Side-chain requirements of a nanobody interface with an H-type lectin domain

The target was an H-type lectin domain-containing protein from a Pseudomonadota bacterium, possibly one domain of it: MTRVRASATTTALAASLVVKADRGTLYGLTGYNNRSSSQFIQIHDASSLPADAAVPTIVFQVPATSPFSLDYNEGREFQVGIVVSNSSTAATKTIGSADCWFDVQYI

The starting binder was a nanobody of 116 residues: EVKLVESGGGLVQPGGSLRLSCAASGSDEEEYYGGWYRQTPGKQRDLVADIDEGGDTSYGDSVKGRFTISRDNTKNTVYLQMNSLKPEDTAVYYCYGIDSDFTLYWGQGTQVTVSS

Folding the sequences together gives this model.
């Protein structure tokens, strides 16, 4: 029987979070950017944290020292897995410091 | 579905200029963020420039002062003005866009060749 929703959350400031190491569906992401400058949050279709230069599926910019939230009511499907990462660049991964909180709702 | 189409690439002599365009079509949705990367064979894509919806820009170190990114929101188009071109700027230039649902899209690429 398939679970309806699950959560993955950071327990310390982090640069990334492996949400699910297998295919799944993303429904929500909330978090906080503790960095004193803006940066990007990326969501990768991968079963583990990909190397830098990887191309994300989802990307958005977050302001300095600010919370962020993202909701997909219908869900976004990921074929390999779900990994969240910060990045100093938008369209490829350039991972930053461990300066974010992530809380992700998925199946 | 959003479709990104690059144009303006070609062959140019060192010191010359080109203007690349990246037009978004197939949706009335506005681009949240857009920009350009470039790639040489066997290498990873490198950031050239990007611009957010508010017009704030950023540039890769090797192109600062020579390249200018801009956007025309009425045409859903992002431009890259490339001046003082060097042989090292030879690459396939890819535009990218992030839509209002934060999905990342890439164009097919346009070749820029800087040589005598």
């Amino acid at each position: 029987m398939t679970r309806v929703r699950a959560s993955a959350t950071t327990t310390a400031l982090a640069a990334s979070l492996v949400v699910k190491a297998d295919r799944g569906t993303l429904y929500g992401l909330t978090g906080y950017n503790n960095r004193s400058s803006s940066q990007f949050i990326q969501i990768h279709d991968a079963s583990s944290l990909p190397a830098d230069a990887a191309v994300p599926t989802i990307v958005f910019q977050v302001p300095a020292t600010s919370p962020f939230s993202l909701d997909y009511n219908e869900g976004r499907e990921f074929q390999v897995g779900i990994v969240v990462s910060n990045s100093s660049t938008a369209a490829t991964k350039t991972i930053g410091s461990a300066d974010c909180w992530f809380d992700v709702q998925y199946i | 579905e959003v479709k990104l189409v690059e144009s303006g690439g070609g062959l140019v002599q060192p010191g010359g200029s080109l203007r690349l365009s990246c037009a978004a079509s197939g949706s009335d949705e506005e681009e949240y963020y857009g920009g350009w990367y470039r790639q040489t064979p066997g290498k990873q894509r490198d950031l050239v420039a990007d611009i957010d919806e508010g017009g704030d820009t950023s540039y890769g170190d090797s192109v600062k002062g020579r390249f200018t990114i801009s956007r025309d929101n009425t045409k859903n188009t992002v431009y890259l003005q490339m001046n003082s071109l060097k042989p090292e700027d030879t690459a396939v230039y890819y535009c990218y866009g992030i839509d209002s649902d934060f999905t990342l899209y890439w164009g097919q690429g346009t070749q820029v060749t800087v040589s005598s």

Numbering is sequential along each chain and follows no antibody scheme. In the starting model, the binder's CDR3 formed backbone hydrogen bonds with the target strand bearing Thr57 and Val59. CDR1 reached target Phe40, Phe60 and Gln61, while framework residues met the target loops around Ala53 and Ala91. All structures and binding effects described here were computed, and only experiment could confirm them. Each variant was made from, and compared with, the best design so far, termed the incumbent.

(1) Binder Tyr33, in CDR1, lay against target Phe40 and was mutated to Met. The mutation was predicted to stabilize the complex and was carried forward. Methionine kept the Phe40 contact and also reached target Ala90, suggesting that its flexible, nonpolar chain fitted between the two better than the tyrosine ring.

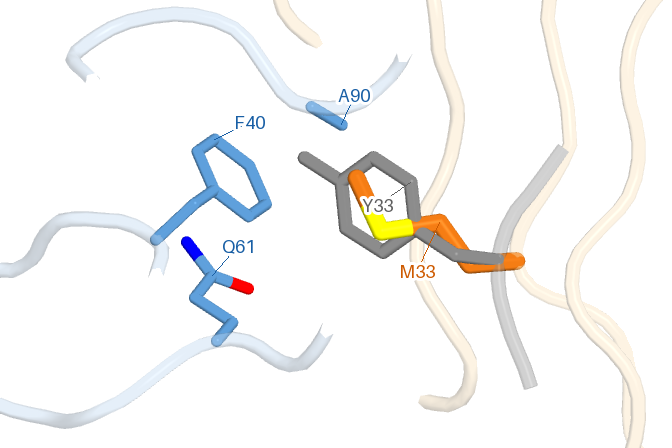
Tyr33 to Met near target Phe40, Gln61 and Ala90, with the old side chain gray, the new one orange and target residues blue. Throughout, dashed lines are the polar contacts of just the one model drawn; some don't hold up in repeat predictions, and the text doesn't count them.

(2) At the base of CDR3, Tyr96 rested on target Ala91. Mutating Tyr96 to Leu was predicted to destabilize the complex greatly, and the incumbent stood. Leucine still touched Ala91, so the contacts did not explain the loss, although a flat ring may cover this loop better than a branched chain.

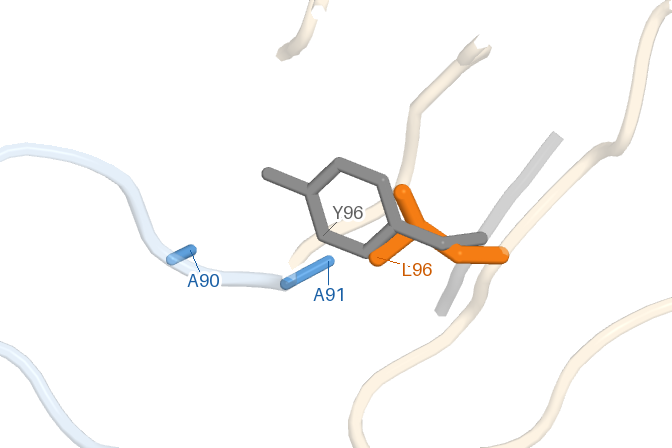
Tyr96 to Leu beside target Ala90 and Ala91.

(3) This variant combined Asp52 to Trp, at a CDR2 position that only grazed target Gln61, with Tyr96 to Arg, over target Ala91. Severe destabilization was predicted, and both were discarded. No reliable binding arrangement emerged. A charge against the nonpolar alanine was a plausible cause, but the bulky tryptophan could also have contributed.

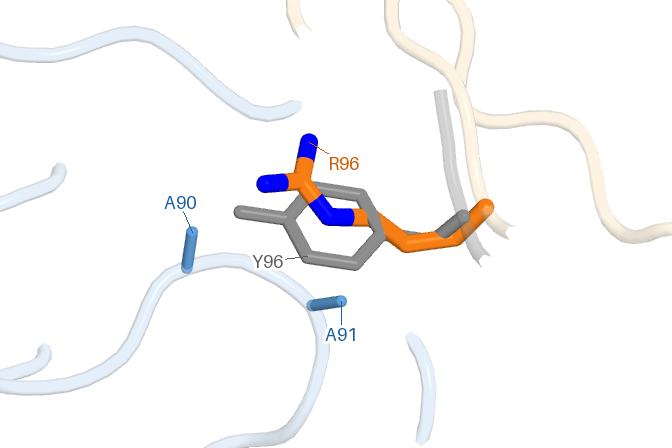
Tyr96 to Arg beside target Ala90 and Ala91.

(4) Gly54 to Tyr altered a CDR2 residue with no consistent target contact, and Ile98 to Val shortened a CDR3 side chain lying on target Val59. Together they were predicted to stabilize the complex, giving a new incumbent. Val98 remained on Val59 and Tyr54 made no lasting contact, so the contacts neither explained the gain nor assigned it to one mutation.

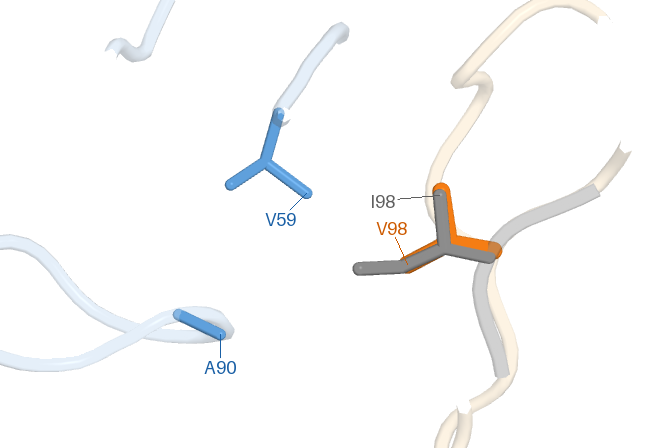
Ile98 to Val near target Val59 and Ala90.

(5) Phe102 of CDR3 shared a backbone hydrogen bond with target Val59 and laid its ring on target Phe60 and Leu70. Phe102 to Gly was predicted to destabilize the complex and was not kept. The backbone bond survived, but the packing vanished, as did the hydrogen bond from binder Tyr32 to the backbone of target Gln61. Removing the side chain altogether probably left this surface uncovered and the loop more mobile.

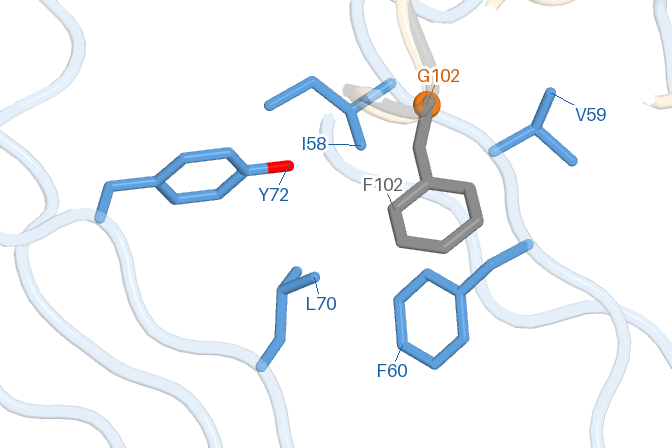
Phe102 to Gly among target Val59, Phe60, Leu70 and Tyr72.

(6) Met33 to Trp, against target Phe40 and Ala90, was paired with Phe102 to Asn, against target Phe60 and Leu70. The prediction was a less stable complex, leaving the incumbent in place. Trp33 added a contact with target Val59. Asn102 retained the backbone bond and Phe60 but lost Leu70, and binder Tyr32 again lost its hydrogen bond. These losses may have outweighed the gain, though neither mutation could be blamed individually.

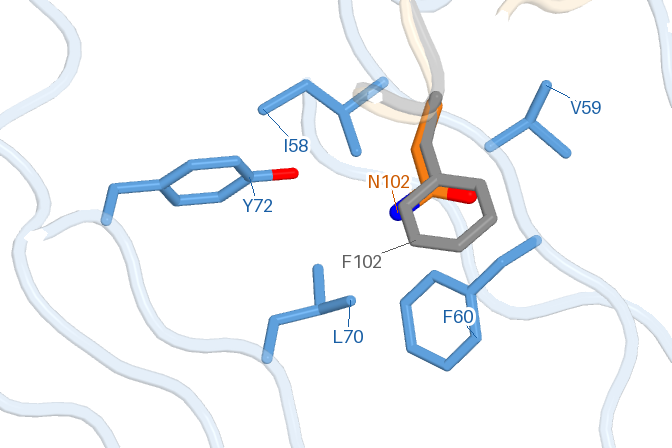
Phe102 to Asn among target Val59, Phe60, Leu70 and Tyr72.

(7) In CDR1, Tyr32 touched target Phe60 and hydrogen-bonded to the backbone of target Gln61. Tyr32 to Phe, which removed only the hydroxyl, was predicted to destabilize the complex and was rejected. Phenylalanine made no persistent target contact, implying that the hydroxyl had held the ring in place in this design.

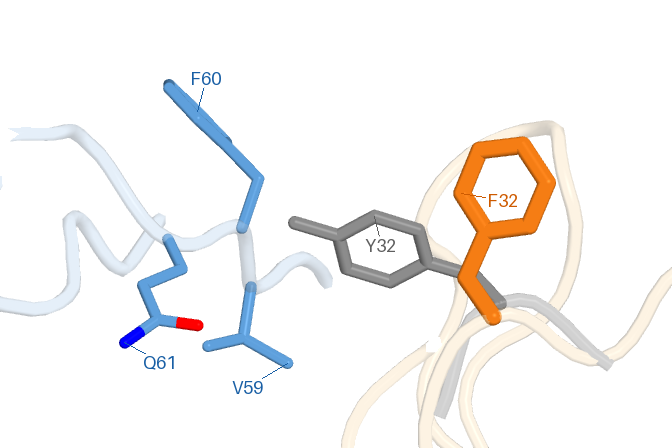
Tyr32 to Phe near target Val59, Phe60 and Gln61.

(8) Two CDR3 mutations came together: Tyr96 to His, by then over target Ala90 and Ala91, and Leu104 to Phe. The leucine had contacted target Pro56, Val59 and Ala91 and shared a backbone bond with target Thr57. The pair was predicted to destabilize the complex strongly and was dropped. The model gave no trustworthy placement of the binder. Histidine may have been too small and polar for the alanines, or phenylalanine too large for the leucine's niche.

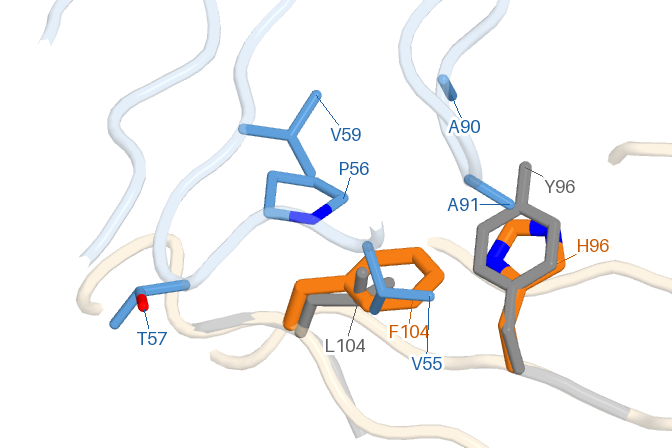
Leu104 to Phe and Tyr96 to His near target Pro56, Thr57, Val59, Ala90 and Ala91.

(9) Asp101 to Arg reversed the charge of a CDR3 residue whose backbone hydrogen-bonded to target Tyr72. Predicted stability was essentially unchanged, so Asp101 stayed. Arginine kept that bond, leaned on Tyr72 and added a backbone bond to target Arg76. It also brought two positive charges close together, which may have cancelled the benefit.

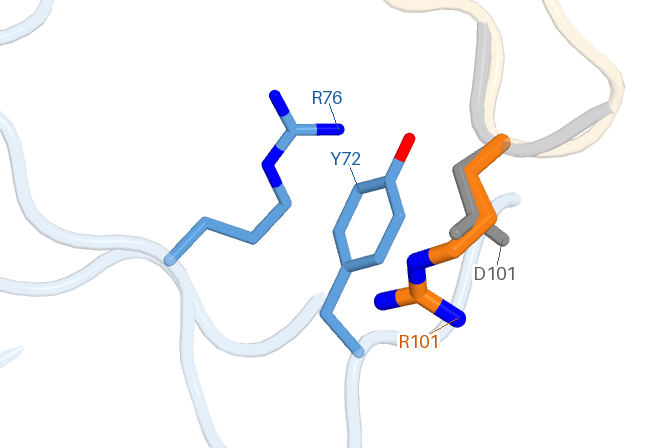
Asp101 to Arg beside target Tyr72 and Arg76.

(10) Met33 to Phe, at the contact with target Phe40 and Ala90, accompanied Ser58 to Thr, at a CDR2 position without regular target contact. This variant was predicted to destabilize the complex and did not replace the incumbent. Phe33 touched the same two residues and Thr58 remained uninvolved, but binder Tyr32 lost its bond to target Gln61. The rigid ring may have displaced its neighbour, though an indirect effect of Thr58 was not excluded.

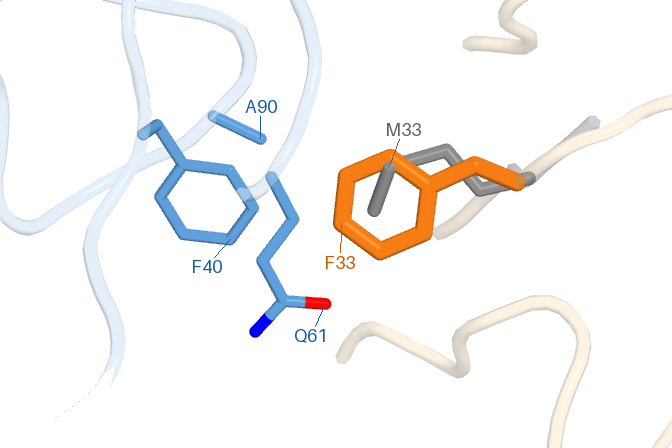
Met33 to Phe near target Phe40, Gln61 and Ala90.

(11) Tyr96 to Leu, over target Ala90 and Ala91, was combined with Phe102 to Val, over target Phe60 and Leu70. A much less stable complex was predicted, and neither mutation was retained. The binder could not be positioned with confidence. Leu96 alone had been very costly in variant 2, so the contribution of Val102 remained uncertain.

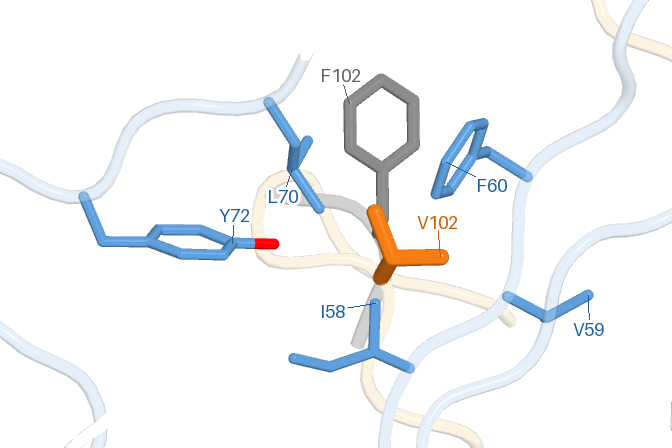
Phe102 to Val, superimposed on the earlier design's pose, among target Val59, Phe60, Leu70 and Tyr72.

(12) Met33 to Trp, against target Phe40 and Ala90, was joined by Asp52 to Gln, at the fringe of target Gln61. The combination was predicted to stabilize the complex and became the incumbent. Trp33 spanned target Phe40, Val59 and Ala90, while Gln52 touched Phe40 and hydrogen-bonded to Gln61. Binder Glu53 also gained packing and hydrogen bonds with Gln61, although Tyr32 lost its own bond. The longer, neutral glutamine may have helped CDR2 take over this anchor, but the mutations were not tested separately.

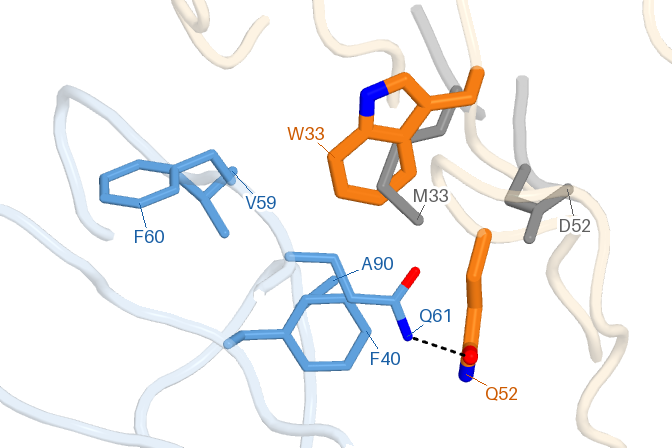
Met33 to Trp and Asp52 to Gln near target Phe40, Val59, Gln61 and Ala90.

(13) Gln52 to Asn shortened the side chain contacting target Phe40 and Gln61, and Phe102 to Trp enlarged the ring on target Phe60 and Leu70. They were predicted to destabilize the complex substantially and were set aside. Trp102 preserved the phenylalanine's contacts, and Asn52 still bonded to Gln61 but no longer reached Phe40. Binder Trp33 gained contacts with Phe60 and Gln61, whereas Glu53 lost its hold on Gln61. Either mutation could have shifted CDR2 out of position.

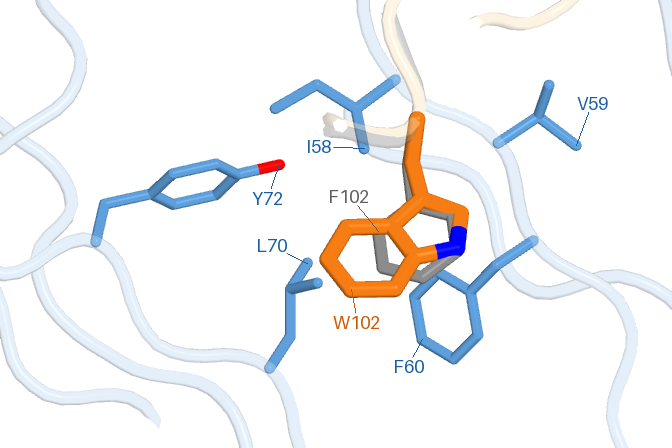
Phe102 to Trp among target Val59, Phe60, Leu70 and Tyr72.

(14) Phe102 to Asn was next made alone, again removing the ring from target Phe60 and Leu70. It left predicted stability about the same, and the incumbent kept Phe102. Asparagine maintained the backbone bond to target Val59 and formed a hydrogen bond to target Tyr72, while binder Glu53 ceased packing against target Gln61. The new polar interaction, absent in variant 6, apparently offset the lost packing.

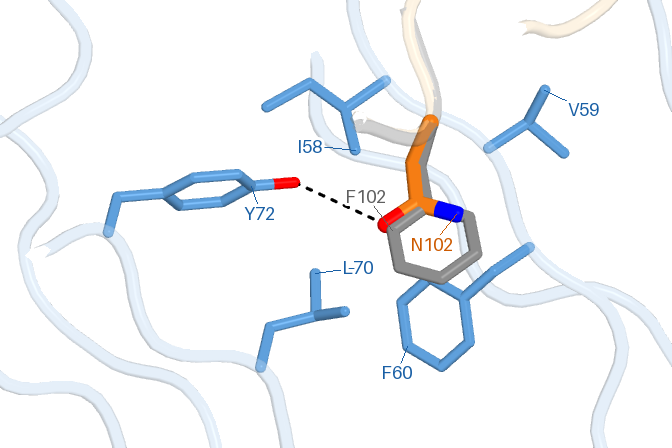
Phe102 to Asn among target Val59, Phe60, Leu70 and Tyr72.

(15) Trp33 to Tyr restored the starting residue where tryptophan bridged target Phe40, Val59 and Ala90. A large destabilization was predicted, so Trp33 remained. Tyrosine reached only Phe40 and Ala90. Binder Gln52 also left Phe40, and Glu53 lost its hydrogen bonds to target Gln61, suggesting that the larger indole both filled the site and supported CDR2.

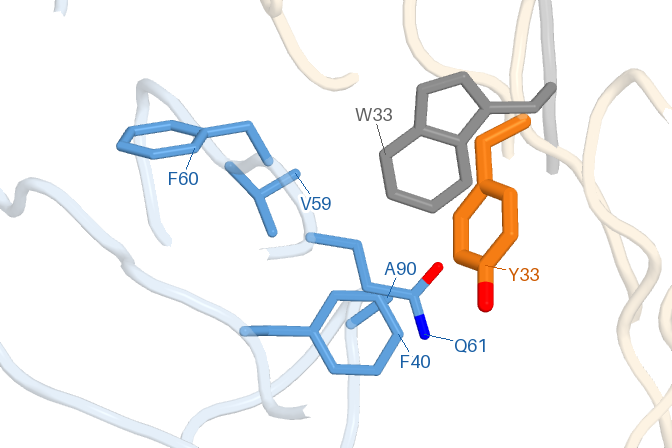
Trp33 to Tyr near target Phe40, Val59, Gln61 and Ala90.

(16) Trp33 to His, at the same three-residue contact, was paired with Leu104 to Val, against target Pro56, Val59 and Ala91. The variant was predicted to destabilize the complex severely and was discarded. His33 had no stable target contact, and Val104 kept only Val59 and the backbone bond to target Thr57. Binder Gln52 and Glu53 both lost their hydrogen bonds to target Gln61. The two smaller side chains probably left gaps, though their shares of the loss were unresolved.

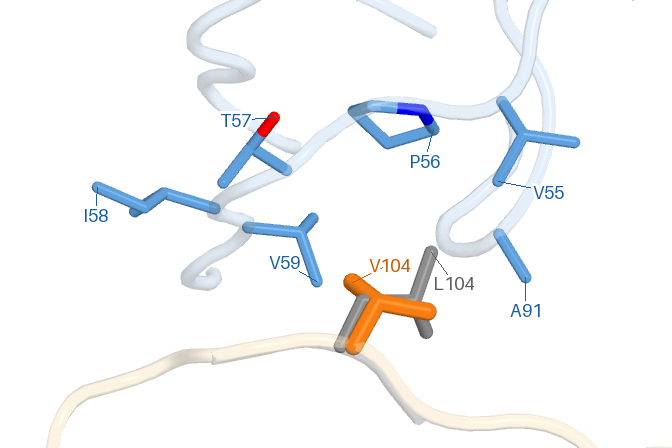
Leu104 to Val near target Pro56, Thr57, Val59 and Ala91.

(17) By this stage, binder Tyr54 lay against target Gln61 and Pro63 and bonded to the Gln61 backbone, while Thr103 of CDR3 hydrogen-bonded to target Arg76. Tyr54 to Asp with Thr103 to Ile was predicted to destabilize the complex, and the incumbent was retained. Asp54 touched and bonded to Gln61 but lost Pro63, and Ile103 met Arg76 without a hydrogen bond. Losing either the ring against proline or the hydroxyl beside arginine could have been responsible.

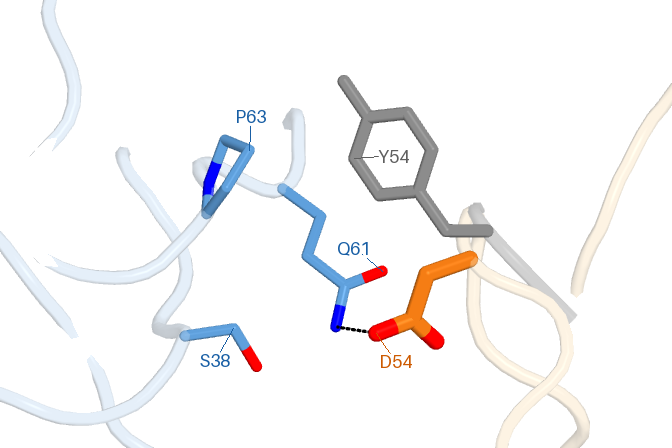
Tyr54 to Asp near target Ser38, Gln61 and Pro63.

The best design was variant 12, carrying Tyr33 to Trp, Asp52 to Gln, Gly54 to Tyr and Ile98 to Val. Its interface was modelled with confidence, and its complex was predicted to be far more stable than the starting one.

Its sequence was: EVKLVESGGGLVQPGGSLRLSCAASGSDEEEYWGGWYRQTPGKQRDLVADIQEYGDTSYGDSVKGRFTISRDNTKNTVYLQMNSLKPEDTAVYYCYGVDSDFTLYWGQGTQVTVSS

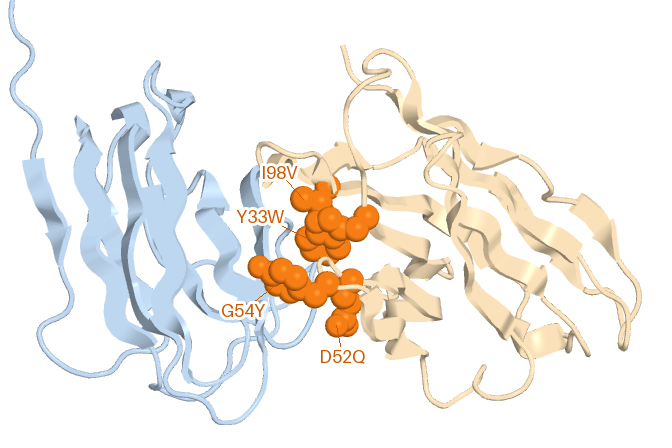
The final complex, with the target pale blue, the binder pale orange and side chains that differ from the start as orange spheres.

Overall, the predictions favored a binder that paired its backbone with target Thr57 and Val59, through positions 104 and 102, and covered the surrounding nonpolar surface. Binder Tyr96 suited target Ala90 and Ala91, and every variant replacing it was predicted to be far less stable. Leu104 and Val98 covered target Val59, although they were only varied alongside other mutations. Framework Tyr37, Gln44 and Trp106 completed the interface but went untested.

The predictions also favored Trp33 across target Phe40, Val59 and Ala90, together with CDR2 hydrogen bonds to target Gln61 from Gln52, Glu53 and Tyr54. Before that network formed, the Tyr32 hydroxyl served as an anchor to Gln61. Position 102 accepted phenylalanine or, in the final background, asparagine, and position 101 tolerated either charge. The changes to avoid, on these predictions, were replacing Tyr96, putting a smaller ring at 33, placing glycine at 102, and disrupting the hydrogen bonds to Gln61 without supplying others.